The surface this binder covers is a broad stretch of a bacterial radical SAM core domain-containing protein, running from a helical patch across a set of strands to the surrounding loops. The starting design was a 65-residue minibinder with four strands facing that surface.

Target sequence: MTARDQTLSIRNHDRDLAGLTYVYPVLSRRAGGVSVGINLNPNNACNWHCAYCQVPGLVRGRAPEIDLSLLEAELSDFLHALVEGDYLERHVPEGLRVVRDIAFSGNGEPTSAAAFPEVVSLVVRLRDAVGLGREVPLRLITNGSLIGQARVREGLRRLGEAGGEVWFKVDAGTQASIERINGVSLDPDVVARNLTVSAGLCTTWVQTCMFRWDGASPPGEDIDAYIELLMRAGPERIAGVLLYGIARPSMQPEAVHLAPLDEVELEAIAAKVRKKGLMVRISP

Starting binder: SERYRIYIFPFFGFIFLIVEFPRGRFDPGVVEDIMDELRRAGRRFRVVFRPSPDADFYVIFIFRR

The two are predicted to dock like this:
Amino acid sequence: MTARDQTLSIRNHDRDLAGLTYVYPVLSRRAGGVSVGINLNPNNACNWHCAYCQVPGLVRGRAPEIDLSLLEAELSDFLHALVEGDYLERHVPEGLRVVRDIAFSGNGEPTSAAAFPEVVSLVVRLRDAVGLGREVPLRLITNGSLIGQARVREGLRRLGEAGGEVWFKVDAGTQASIERINGVSLDPDVVARNLTVSAGLCTTWVQTCMFRWDGASPPGEDIDAYIELLMRAGPERIAGVLLYGIARPSMQPEAVHLAPLDEVELEAIAAKVRKKGLMVRISP
Amino acid sequence: SERYRIYIFPFFGFIFLIVEFPRGRFDPGVVEDIMDELRRAGRRFRVVFRPSPDADFYVIFIFRR
């Protein structure tokens, strides 16, 4: 037994009868491995209310106070099991027995956690301690709206120094479309500035969901405004665009309005974005 | 083809029950059925909804064994 095993263990935090609070695995056949997820929003709170969101019972709000000792115990024990034991061999199908990333993703907006920078530092430290290094990147899936706060920028700076990535949501380029799609009143110029700031602190991809609303594809003007937002943010600093349609039902009241775009429609949007010099990866 | 896959990951007295929905196959009814089964069994649980822009969607149920 190592000194670390004697100091920290989820067995010492054995009071949560519902289950682990923060750490969860994902098996991704498309990515070819395991993603270690960190849900900082176990209260299902997000500061946005996206029409396409998959979290039932989503509430407006922020992440709860993060129990850093519990997160450390959960993540340390889980990473050690993945790296030092036979957990992957016993429980994971052949061909998927590799850790691909550690992702800040779950039931709300991770950057709304007051301790977000401390969480980033903790996760970096634990990844490195089990020998996983930068080849297992940290990824933040974020709406980017809180980057005006110094604590959020500090968290992104720490993420960037550790070789991580930001997946920054931009679904629309007009205030009206942002309000309809993301459930917030946001100036597109603020979104562009936040995207610029993110890209200056950490490798940043733009994540975009495109879909039909009441049977209509996005109008050309809306696509043009979206592209103009990206150009204003500084496309030379953005790693690329991750473009997808709604391939799954929304869990929100707006679901009745939404339908997926077909591949031809997604390719047409991607072509316009690529023409401006941005790399685009379509989720097929 | 496949509607969904289920993986069971035991971990220190907890279970991760992972439902993988391939592209276009997310079925909220499956999620509700699993929740109802856990509730009927008297189990407390957490649920994480993990969308992927690469098209697959994951729902992770977390409960004590």

All the structures and binding outcomes here were computed, and none was measured. Each variant was built on the best design so far, called the template, and compared with it. Mutations always refer to the binder.

A55G/I60V was expected to improve binding, and it became the template. Both positions lie in the binder's fourth strand. Gly55, like the alanine before it, only grazed the target, and Val60 rested against the target's Tyr24 just as isoleucine had. Smaller side chains may have let the strand settle more comfortably, but the contacts did not explain the gain.

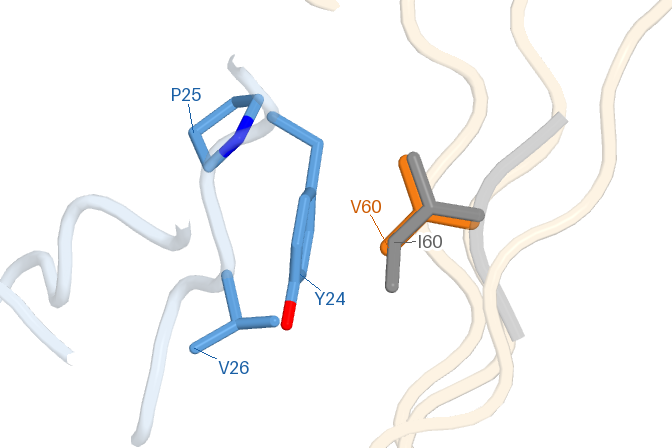
I60V near the target's Tyr24, Pro25 and Val26, with the old side chain in gray, the new one in orange and target residues in blue. Each close-up shows one of several predicted models, with close polar atoms joined by dashes; the text follows the consensus of the predictions, so the two can differ.

With F12R/Y58H, the binder was predicted to bind about as strongly as the template, which stayed in place. In a binder loop, Arg12 added a salt bridge to the target's Asp77, where phenylalanine had only packed. His58 kept tyrosine's packing against the target's Val26 and Ser28, but its hydrogen bond went to the Leu27 backbone instead of Ser28.

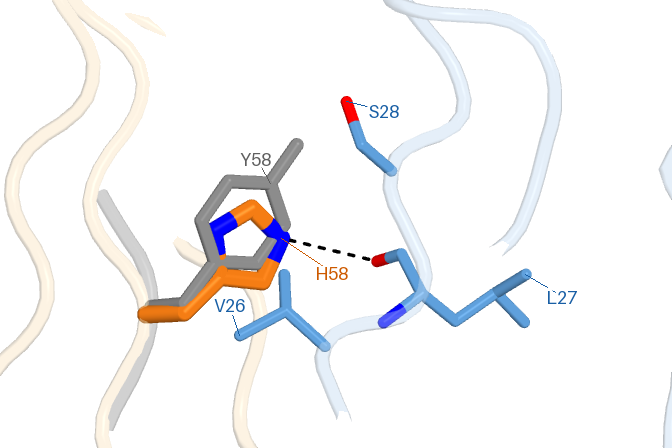
Y58H beside the target's Val26, Leu27 and Ser28.

Checked in silico, F12Y/F49D/D54S/V60F looked like a major downgrade, and the pose shifted. In the third strand, Asp49 formed a salt bridge with the target's Arg248 but lost the phenylalanine ring's contact with Pro56. Ser54 largely let go of the target's Arg30, and Phe60 found no steady partner in place of Tyr24. The lost packing may have outweighed the new polar contacts, which included a hydrogen bond from Tyr12 to the target's Arg15.

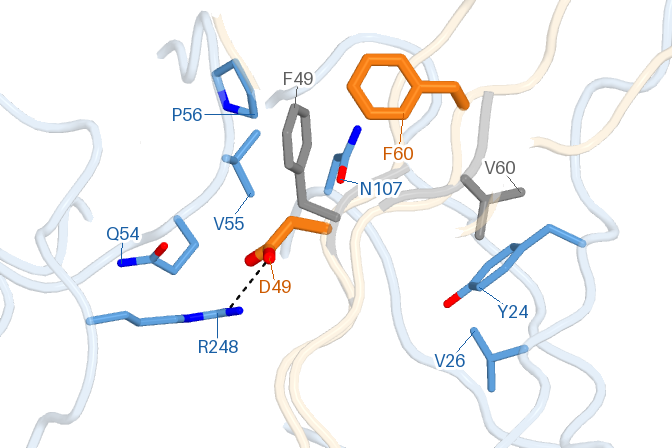
F49D and V60F, with target residues including Tyr24, Val55, Pro56 and Arg248.

Given F9N/F49H/R50S/V60I, the variant was expected to fall far short of the template. It could not be placed reliably on the target, so only the old contacts offered clues. Phe9, in the first strand, had sat among the target's Pro25, Leu27, Tyr87, His91 and Val92, a largely nonpolar patch ill suited to asparagine. Arg50 had lain along the target's Tyr24 and Val26 and hydrogen-bonded to Ser35, a reach serine cannot match.

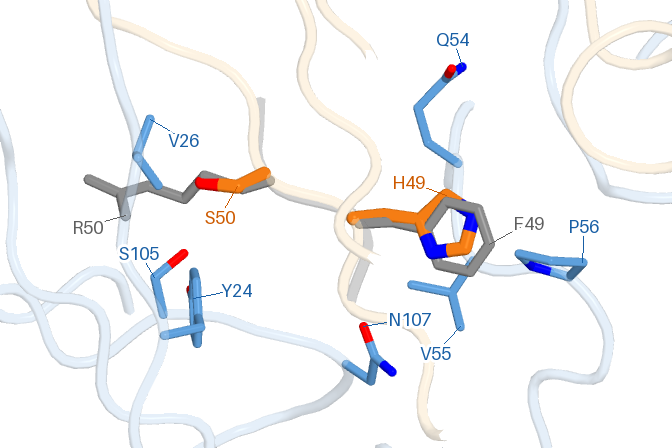
F49H and R50S, with target residues including Tyr24, Val26, Val55 and Pro56.

Carrying E20R/R44D/R50L/V60E, the modelled complex appeared far less stable than the template's, again with no trustworthy pose. Arg20 put a positive charge where glutamate had touched the target's Arg29, and Asp44 replaced an arginine that had leaned on its Ala18. Leu50 could not make arginine's side-chain hydrogen bond, and Glu60 brought charge to a packing site. Any of these could have hurt.

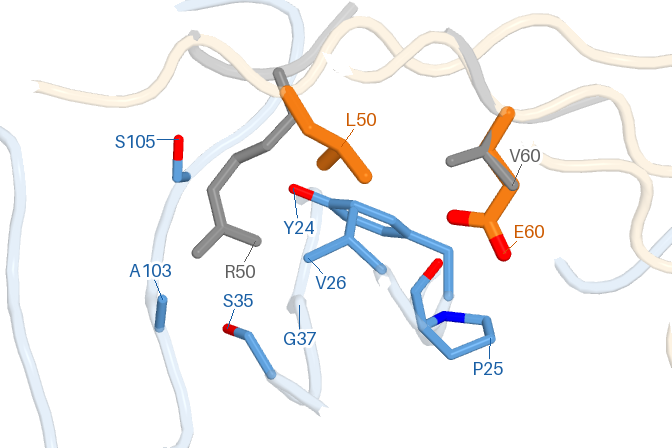
R50L and V60E, laid onto the earlier design's pose, near the target's Tyr24, Val26 and Ser35.

E20S/D54R was expected to weaken binding. In the second strand, Ser20 lost glutamate's packing on the target's Arg29 and its hydrogen bond to that residue's backbone. Arg54 gained a backbone hydrogen bond to the target's Ser283 but set a positive charge beside Arg30. Both mutations removed an acid from beside these target arginines, which plausibly contributed.

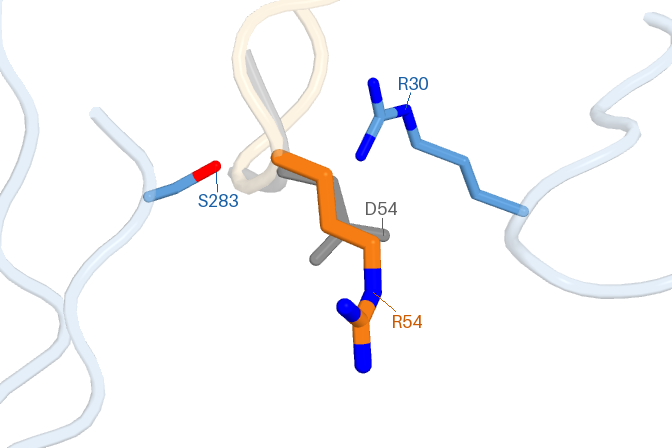
D54R beside the target's Arg30 and Ser283.

The Y7M/F9L binder was predicted to bind about as well as the template and was not carried forward. Met7 kept tyrosine's contact with the target's Leu27 and also reached Leu96. The smaller Leu9 held on to the target's Pro25, Leu27 and His91 but lost Tyr87 and Val92. This patch seemed to accept some exchange among hydrophobic side chains.

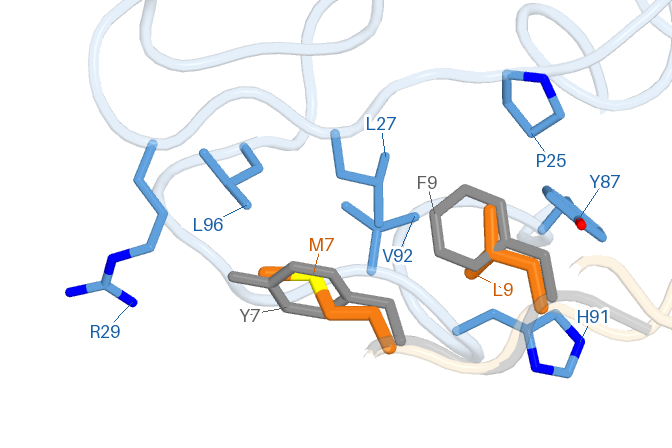
F9L and Y7M among target residues including Pro25, Leu27, Tyr87 and Leu96.

In silico, R44L/P51W looked like a downgrade. Leu44, in a loop, lost arginine's contact with the target's Ala18. Trp51 packed against the target's Tyr244, which proline had not reached, but the binder's nearby Pro53 lost its backbone hydrogen bond to Ser283. The bulky ring may have displaced its neighbors.

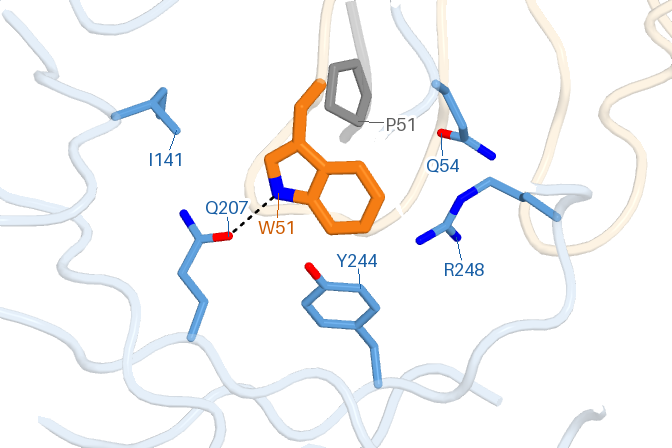
P51W near the target's Gln207, Tyr244 and Arg248.

Given R5F/F12A, the variant was expected to roughly equal the template, which was kept. Phe5 still packed on the target's Arg29, now without a like charge beside it, while Ala12 lost touch with Asp77. Either the effects offset each other or neither position mattered much.

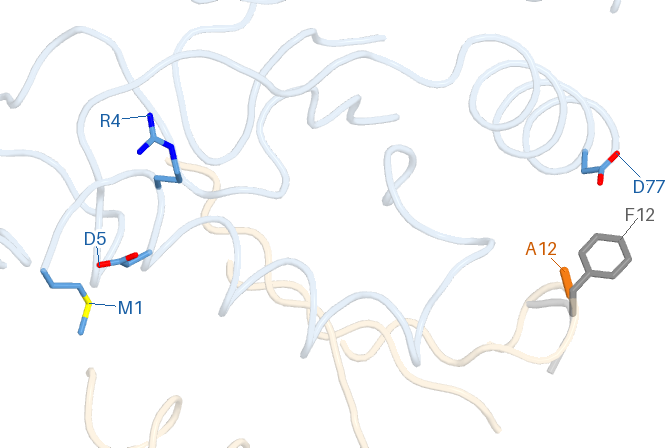
F12A, with the target's Met1, Arg4, Asp5 and Asp77.

With Y7Q/E20Q/R44K/R46Y, the modelled complex appeared much less stable than the template's. Gln7 only brushed the target's Leu27, and neither Gln20 nor Lys44 held a steady contact. Tyr46 packed on the target's Leu20, Thr21 and Pro42 but lacked arginine's hydrogen bond to the Leu20 backbone. The binder's unchanged Phe9 also slipped off Pro25, Tyr87 and Val92, suggesting that the hydrophobic patch had loosened.

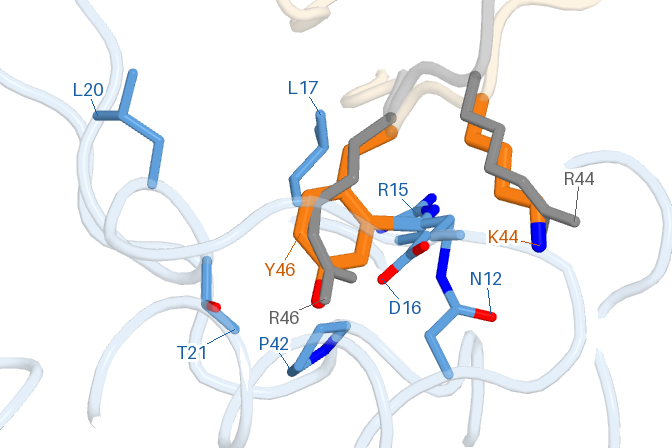
R46Y and R44K, with target residues including Leu17, Leu20, Thr21 and Pro42.

F12R/F14L/P51Q/I62Q was expected to improve binding, and it became the new template. Gln51 both packed against the target's Tyr244 and hydrogen-bonded to it. Gln62 kept isoleucine's packing on the target's Gly19 and Leu20 and added a hydrogen bond to the Leu20 backbone. Leu14 settled on the same pair, where phenylalanine had touched Ile10 and Gly19. Arg12 again paired with the target's Asp77, but that salt bridge had earlier come with no net gain. The glutamines are therefore an appealing explanation, though neither was tested alone.

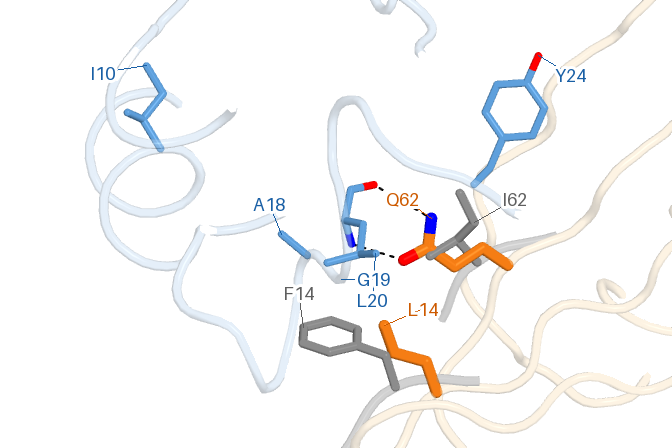
F14L and I62Q around the target's Ile10, Gly19 and Leu20.

The P10E/Q51E/V60I/Q62I binder was predicted to bind more weakly than this template. Glu51 kept the Tyr244 contacts and even added a salt bridge to the target's Lys169. However, Glu10 lost proline's packing on the target's His91, and Ile62 gave up Leu20, hydrogen bond included. Ile60 still touched Tyr24. Those losses, or the cost of partly burying a charge, may have outweighed the salt bridge.

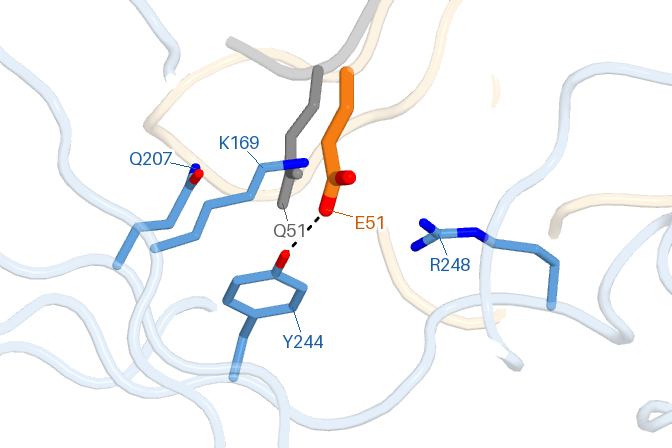
Q51E near the target's Lys169, Gln207 and Tyr244.

Checked in silico, R46W/P53T/D54F/Q62Y looked like a step down. Trp46 packed on the target's Leu17 and Ala18 and Tyr62 made only glancing contact, so neither kept its predecessor's hydrogen bond to the Leu20 backbone. Thr53 retained the target's Trp167 but lost Ile141 and Gln207. Phe54 gained contacts with the target's Ala31 and Ser283, apparently too little to compensate.

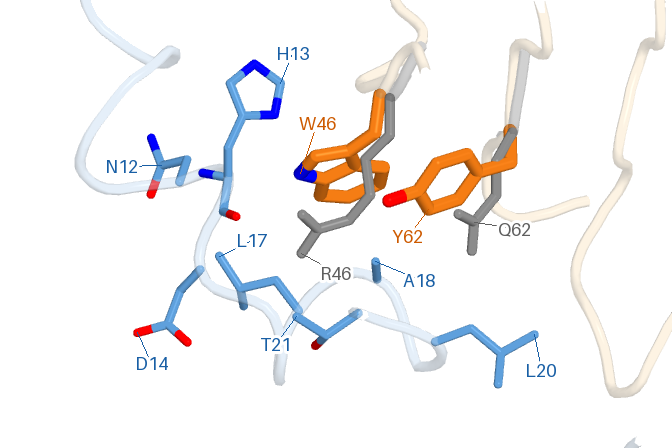
R46W and Q62Y near the target's Leu17, Ala18, Leu20 and Thr21.

Given Y7L/L14K/F16R/R23M, the variant was expected to fall well short of the template. Leu7 kept the target's Leu27 but lost Pro93 and Leu96. Arg16 hydrogen-bonded to the target's Val23 backbone but gave up phenylalanine's packing on Leu20 and Tyr24, while Lys14 stayed on Gly19 and Leu20. Met23 removed a like charge near the target's Arg30 and packed on Ala247, Ser283 and Pro284. Placing charges on the second strand's hydrophobic face probably cost more than that relief gained.

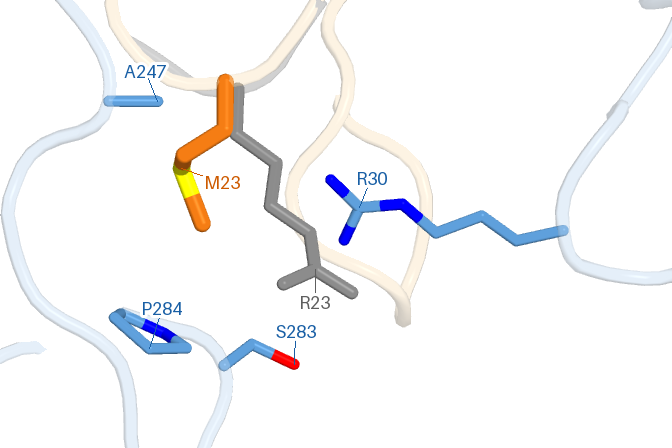
R23M, with the old binder laid onto the new pose, near the target's Arg30, Ala247, Ser283 and Pro284.

The best design overall combined A55G/I60V with F12R/F14L/P51Q/I62Q. It was predicted to bind far better than the starting design, with a confidently modelled interface.

Final binder: SERYRIYIFPFRGLIFLIVEFPRGRFDPGVVEDIMDELRRAGRRFRVVFRQSPDGDFYVVFQFRR

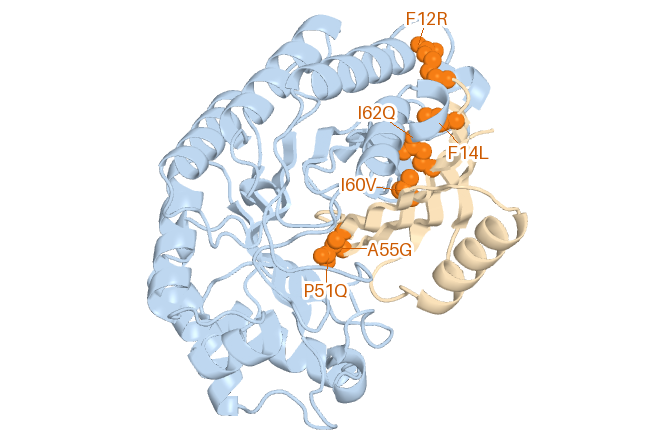
The final complex, with the target in pale blue, the binder in pale orange and side chains that differ from the start as orange spheres.

Because mutations always came in groups, the lessons for single positions are inferences. The predictions favor hydrophobic side chains at binder positions 7, 9, 11 and 16, covering the target's Leu20, Tyr24, Pro25, Leu27 and Phe78. They also favor Phe49 against the target's Val55 and Pro56, Pro53 against Trp167, and a compact valine at 60 against Tyr24.

Elsewhere, they favor side chains that can hydrogen-bond: Arg50 to the target's Ser35, Gln51 to Tyr244, and Arg46 and Gln62 to the Leu20 backbone. Acidic residues at binder positions 20 and 54 appear to suit the target's Arg29 and Arg30, while position 12 looks permissive. The changes to avoid are replacing Arg50, putting charge at packing positions such as 16, 49 and 60, and trading the hydrogen bonds at 46 and 62 for bulky rings.